A lone tryptophan sits at one end of the binding site on the flagellar protein FliT from Bacillaceae, where a hydrophobic strip runs between helices edged with charged side chains. The binder is a 70-residue minibinder that lays its third helix along this strip.

Target sequence: MKALEDYYQVTKETIEMLEGEEWEKNREEAIQMLDRFILKREKLQLEIKPPFTDEDETLGERCIALNLRLSELMGIKKKEIAADIKRVKQQKRHNQKYANPYDAVMTDGFYYDKRK

Starting binder: SEEVDREVIAELKAIIASGDEINEKSRKFSAVWEAAKGRLTRQGRFEALLLKTILLNDKFPLIRSGAVSQ

Predicted complex (target, then binder):
């Protein structure tokens, strides 16, 4: 299925962008790229429909693995953004020792709701 | 603003956590997303994108095929 192949490639590219130097070079542009990647993934996902061949099921399992990796990686990157903001605020306060940032991503209500 | 971020993110989280059918969640999420994404900070936009990614993962057809209770 072409839509599933394209979905796999776009998801792989999304992960590579977040893991690459582009993420560090310009955070605003990287987030705009991420927005476009997620939109493209959403559109492709609408075209992924039964019936599925054996090849589709094999590729689909690889996509499931990448989907989980992507959301995990974005959770890590969310923590990086939060830590960067806190570091900037600490520098602006000057001569102020700041406690370790609150690291609540895992205790965010969304993660806890995975039981659904 | 940080206040807008907090309000929008809380609403998006509530939609995901609701008991609504998955397509209803998607419709509600999209409505909030489109109305708010231009008003979010960089941090708020990223968190909203993470929430959208989680919703799309839950909707993935092959996960539904393999994960649905029989």
């Amino acid at each position: 299925m072409k839509a599933l192949e394209d979905y796999y490639q776009v998801t792989k590219e999304t992960i590579e962008m977040l893991e690459g130097e582009e993420w560090e070079k310009n955070r605003e542009e990287a987030i705009q790229m991420l927005d476009r990647f997620i939109l493209k993934r959403e559109k492709l996902q609408l075209e992924i429909k039964p019936p599925f061949t054996d090849e589709d099921e094999t590729l689909g399992e690889r996509c499931i693995a990448l989907n989980l990796r992507l959301s995990e990686l974005m959770g890590i990157k969310k923590k990086e953004i939060a830590a960067d903001i806190k570091r900037v605020k600490q520098q602006k306060r000057h001569n102020q020792k700041y406690a370790n940032p609150y690291d609540a991503v895992m205790t965010d209500g969304f993660y806890y709701d995975k039981r659904k | 603003s940080e206040e807008v971020d907090r309000e929008v993110i809380a609403e998006l989280k509530a939609i995901i956590a609701s008991g609504d059918e998955i397509n209803e969640k998607s419709r509600k999420f999209s409505a909030v997303w489109e109305a708010a994404k231009g008003r979010l900070t960089r941090q708020g936009r990223f968190e909203a994108l993470l929430l959208k990614t989680i919703l799309l993962n839950d909707k993935f057809p092959l996960i539904r095929s393999g994960a649905v209770s029989q």

All structures and outcomes here are computed, with each swap judged from a predicted interface and nothing measured. Swaps always refer to the binder, and each design is built on and compared with the incumbent, the best sequence so far.

## Design 1

What does R42→A do in helix 3?

The modelled interaction gets stronger, making this the incumbent. Arginine lies against target R27 and I31 and pairs with E28, whereas alanine only grazes I31. Lost contacts do not explain a gain, though removing a positive charge beside target R27 may help.

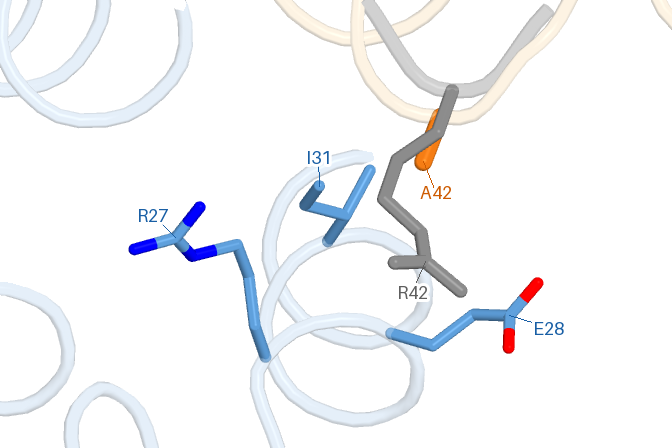
R42→A, with the old side chain gray, the new one orange, and target R27, E28 and I31 blue. Dashes in these pictures mark polar contacts in a single prediction; the text goes by what most predictions agree on, which may be fewer bonds.

## Design 2

How does N57→V, farther along helix 3, fare?

It is predicted to impair binding and is dropped. Valine still touches target N67 but cannot reproduce asparagine's hydrogen bond to its backbone, the likely source of the loss.

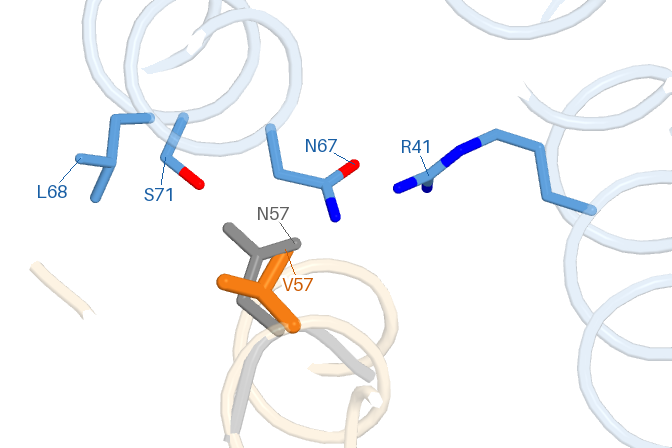
N57→V beside target R41, N67, L68 and S71.

## Design 3

What follows from F46→A + E47→I in helix 3?

The design is far inferior by the score. Phenylalanine reaches target W23, I31, L34, M74, K77, K78 and I81, while alanine keeps only W23 and I31. Isoleucine gives up the salt bridge to target K78, and the binder shifts. An underfilled pocket is plausible, but neither swap is tested alone.

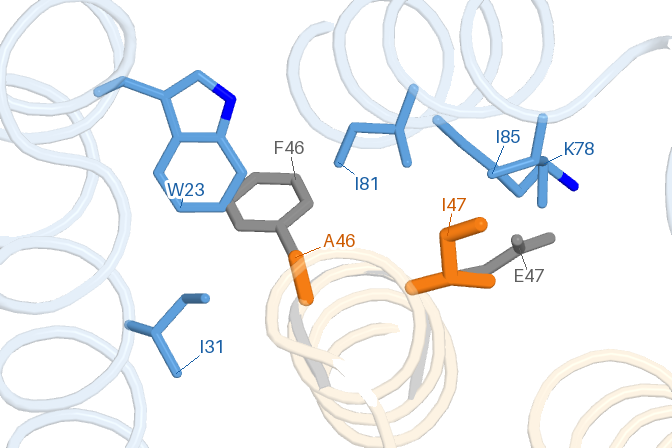
F46→A + E47→I near target W23, I31, K78 and I81, with the old binder overlaid on the new pose.

## Design 4

What happens when K59→E reverses a charge in helix 3?

The swap is predicted to be tolerated, and the incumbent stays. Lysine only brushes target Q45, and glutamate bonds to it through its own backbone, so neither charge appears to contribute much.

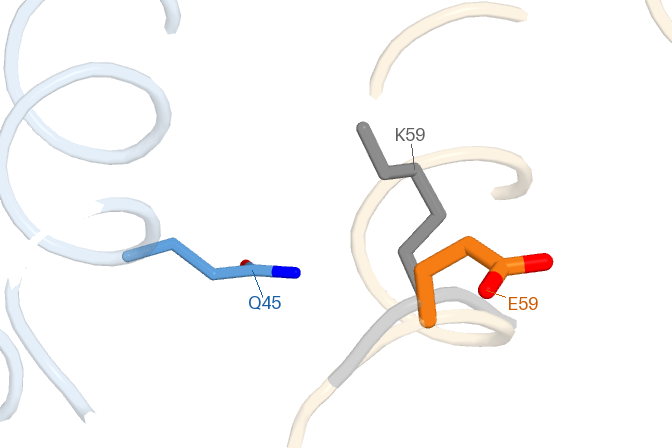
K59→E beside target Q45.

## Design 5

How does I54→K + K59→R in helix 3 compare?

This pair is expected to enhance affinity and is carried forward. Arginine hydrogen-bonds to target Q45 and the E42 backbone and rests against L46. The new lysine skims target S71, where isoleucine has no steady contact. In helix 2, binder S30 and W33 gain hydrogen bonds to target E42 and D35, respectively. Either swap could be responsible.

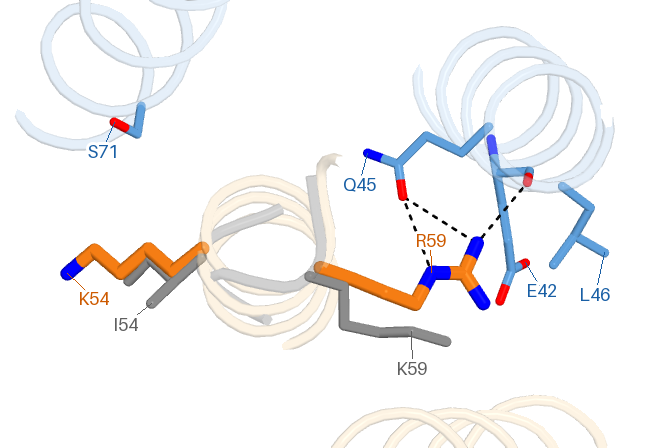
I54→K + K59→R with target E42, Q45, L46 and S71.

## Design 6

What comes of S30→H + T53→M, in helices 2 and 3?

The modelled interaction gets weaker. Histidine loses serine's hydrogen bond to target E42, while methionine meets the same target residues as threonine: L70, S71 and M74. The missing bond or the added bulk may be to blame.

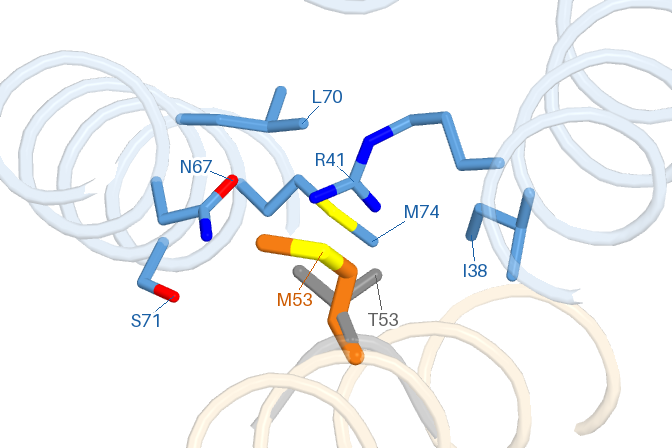
T53→M among target I38, L70, S71 and M74.

## Design 7

What is the effect of L49→S, midway along helix 3?

It is expected to reduce affinity. Leucine nestles against target L34, D35 and I38. Serine keeps L34 and hydrogen-bonds to D35 but no longer reaches I38, and binder W33 and K37 lose their polar links to D35. The new bond apparently cannot replace hydrophobic coverage.

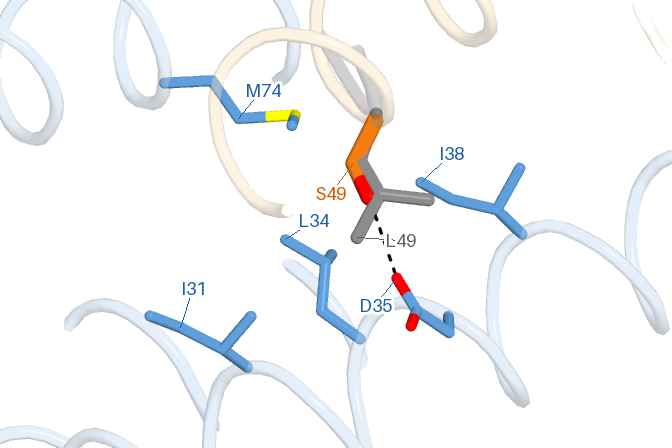
L49→S facing target L34, D35 and I38.

## Design 8

Where does L49→Y + N57→H + R59→S, all in helix 3, rank?

By the score, it is inferior to the incumbent. Tyrosine retains leucine's neighbours and adds a hydrogen bond to target D35. However, histidine loses the bonds to target N67 and S71, and serine lets go of target E42 and L46. The cost cannot be assigned to one swap.

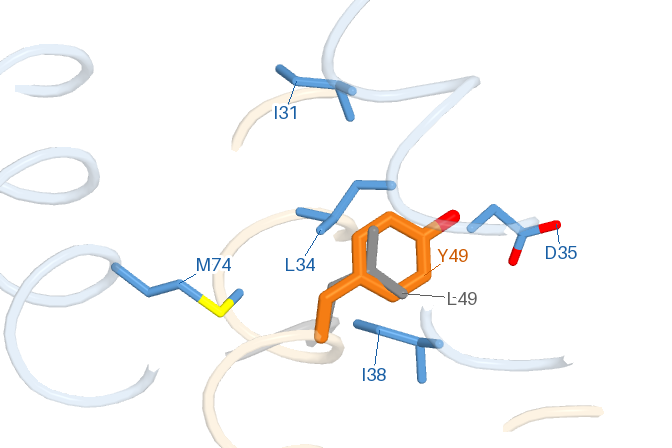
L49→Y beside target L34, D35 and I38.

## Design 9

What does R59→Q do by itself?

Predicted binding is essentially unchanged, and arginine stays. Glutamine makes only glancing contact with target Q45, without arginine's hydrogen bonds or its contact with target L46. Those interactions therefore seem dispensable, which cautions against crediting arginine alone for design 5.

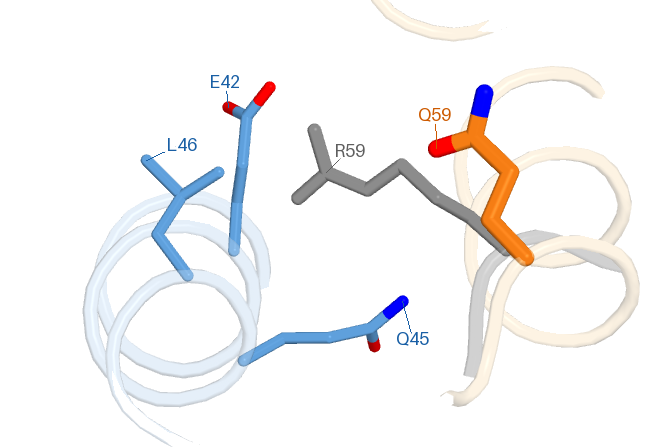
R59→Q near target E42, Q45 and L46.

## Design 10

How does helix 3 respond to F46→L + F60→W?

The pair is predicted to be tolerated, without displacing the incumbent. Leucine holds target K77, K78 and I81 but loses the rest of phenylalanine's pocket. Tryptophan keeps most contacts at position 60, trading target G60 for I48. Both sites may accept other large hydrophobic residues, or one swap may offset the other.

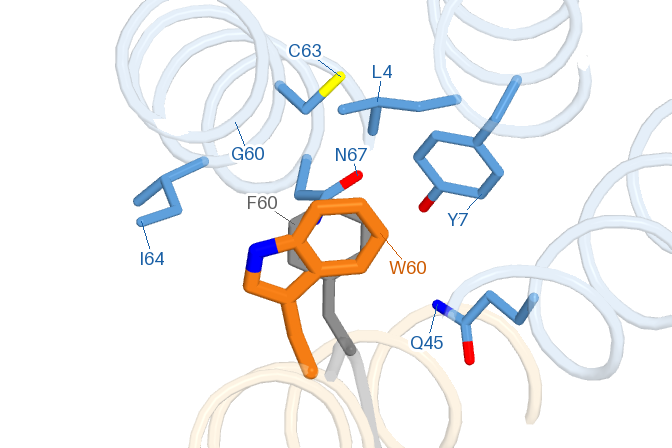
F60→W among target L4, Y7, Q45, C63 and I64.

## Design 11

What results from K52→N + T53→L in the middle of helix 3?

The modelled interaction gets much weaker. Asparagine forfeits lysine's salt bridge to target E42 and hardly reaches I38. Leucine keeps target L70 and S71 but loses M74, and helix 2 contacts also loosen. Both the lost charge pair and a poorer fit could contribute.

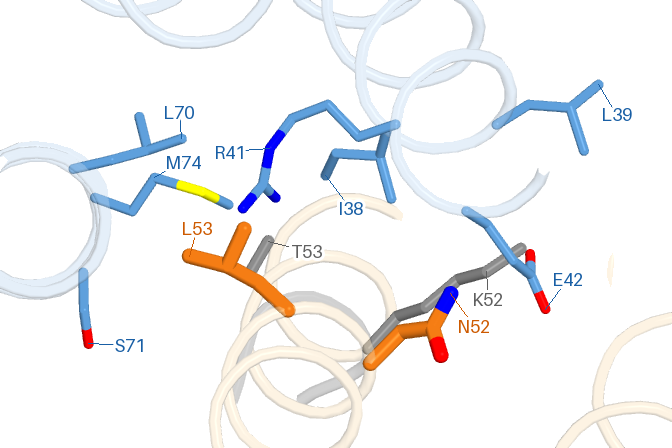
K52→N + T53→L with target I38, E42, L70, S71 and M74.

## Design 12

How does R45→L + L49→W in helix 3 turn out?

It is predicted to be severely damaging. Position 45 loses its salt bridge to target E28 and has no lasting contact left. Tryptophan adds target I31 to leucine's partners, but binder F46 loses that same residue, suggesting crowding.

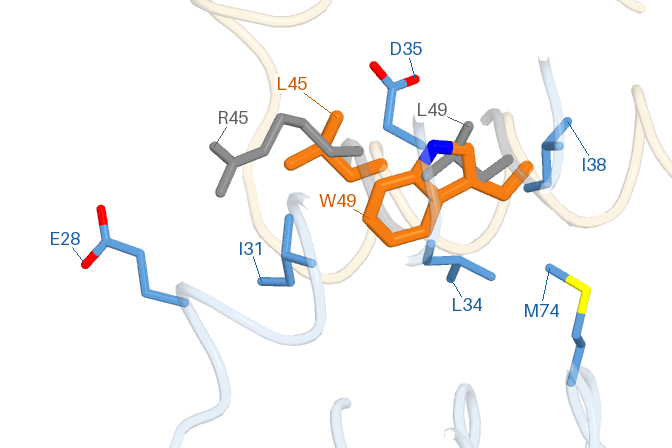
R45→L + L49→W near target E28, I31, L34, D35 and I38.

## Design 13

What about E7→A + S26→V + A42→Q, one swap in each helix?

Together they are predicted to improve binding, and all enter the incumbent. Position 7 stays off the interface, while valine gains a contact with target E42 that serine lacks. Glutamine reaches beyond alanine to lie against target R27 and I31 and hydrogen-bond to E28. It may offer arginine's reach without the charge, though its share is not isolated.

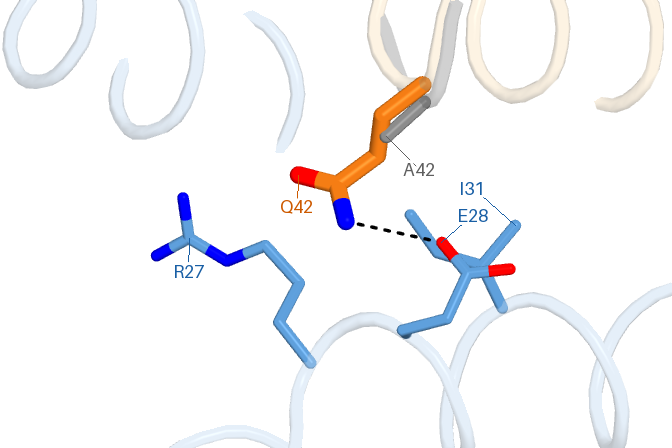
A42→Q beside target R27, E28 and I31.

## Design 14

What does L49→D do in helix 3?

Affinity is expected to fall. Aspartate still touches target L34 and I38 but puts a negative charge beside D35, which loses its polar links to binder W33 and K37. Repulsion is a likely cause.

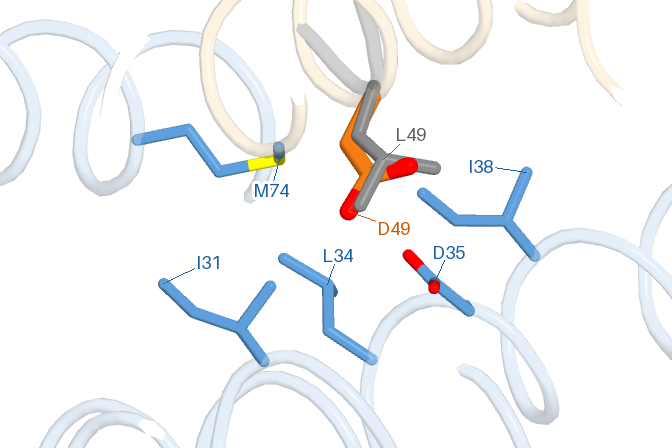
L49→D facing target L34, D35 and I38.

## Design 15

How does K37→N + Q70→W, in helix 2 and the tail, fare?

The score is about level, so neither is kept. Asparagine drops the salt bridge to target D35. Tryptophan retains glutamine's contacts with target L46 and K49, adding Q45 and a hydrogen bond to the L46 backbone. Gain and loss may cancel, or both may be small.

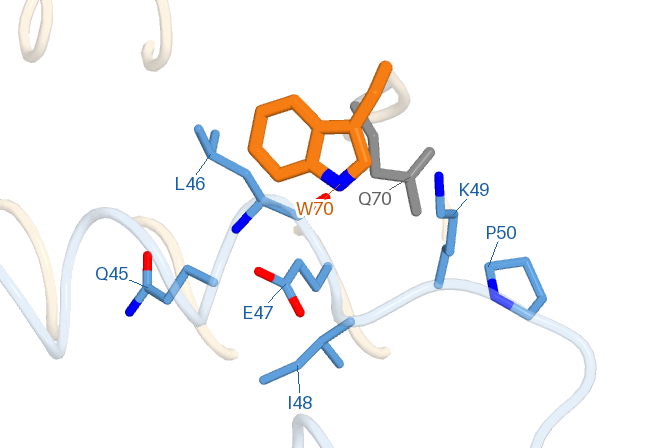
Q70→W near target Q45, L46 and K49.

## Design 16

What follows from R27→K + W33→Y + R64→L, across helices 2 and 3?

The modelled interaction holds steady, as does the incumbent. Position 27 has no stable target contact either way, and tyrosine preserves tryptophan's hydrogen bond to target D35. Leucine gives up arginine's salt bridges to target E57 and E61 and sits against G60 and I64, so nonpolar contact may compensate.

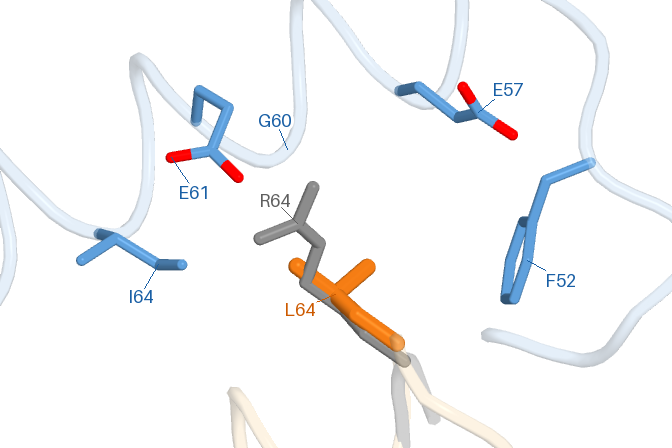
R64→L with target E57, G60, E61 and I64.

## Design 17

What is the effect of I63→M + R64→L, late in helix 3?

Expected affinity is about the same, and the pair is not adopted. Methionine touches target L46 in place of Q45 and I48, while leucine meets target F52 and G60. Again the salt bridges of binder R64 disappear without evident cost.

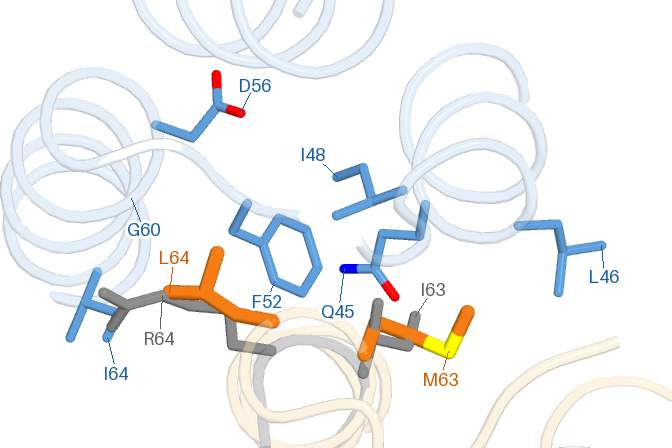
I63→M + R64→L near target Q45, L46, I48, F52 and G60.

## What FliT wants from a binder

The best overall is design 13, far superior to the start by the score and with a confidently predicted interface. It carries E7→A + S26→V + R42→Q + I54→K + K59→R.

Final binder: SEEVDRAVIAELKAIIASGDEINEKVRKFSAVWEAAKGRLTQQGRFEALLLKTKLLNDRFPLIRSGAVSQ

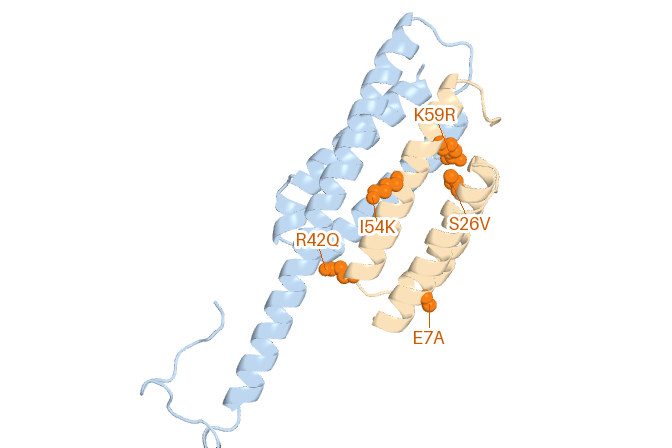
The final complex, with the target pale blue, the binder pale orange and side chains that differ from the start as orange spheres.

The predictions favor a hydrophobic face on binder helix 3, with large side chains at 46 and 60 and leucine at 49 against target L34 and I38. Binder N57 is preferred to valine, probably for its bond to the target N67 backbone. Evidence from combined swaps also supports keeping the compact T53 and the salt bridges from binder R45, E47 and K52 to target E28, K78 and E42, respectively.

Around this core, the predictions favor a neutral residue over arginine at binder position 42. V26, K54 and R59 belong to advantageous combinations, while positions 59, 63 and 64 appear permissive. The clearest things to avoid are serine or aspartate at 49 and valine at 57. Aromatics at 49, bulkier residues at 53 and alanine at 46 are also suspect, although each appears only alongside other swaps.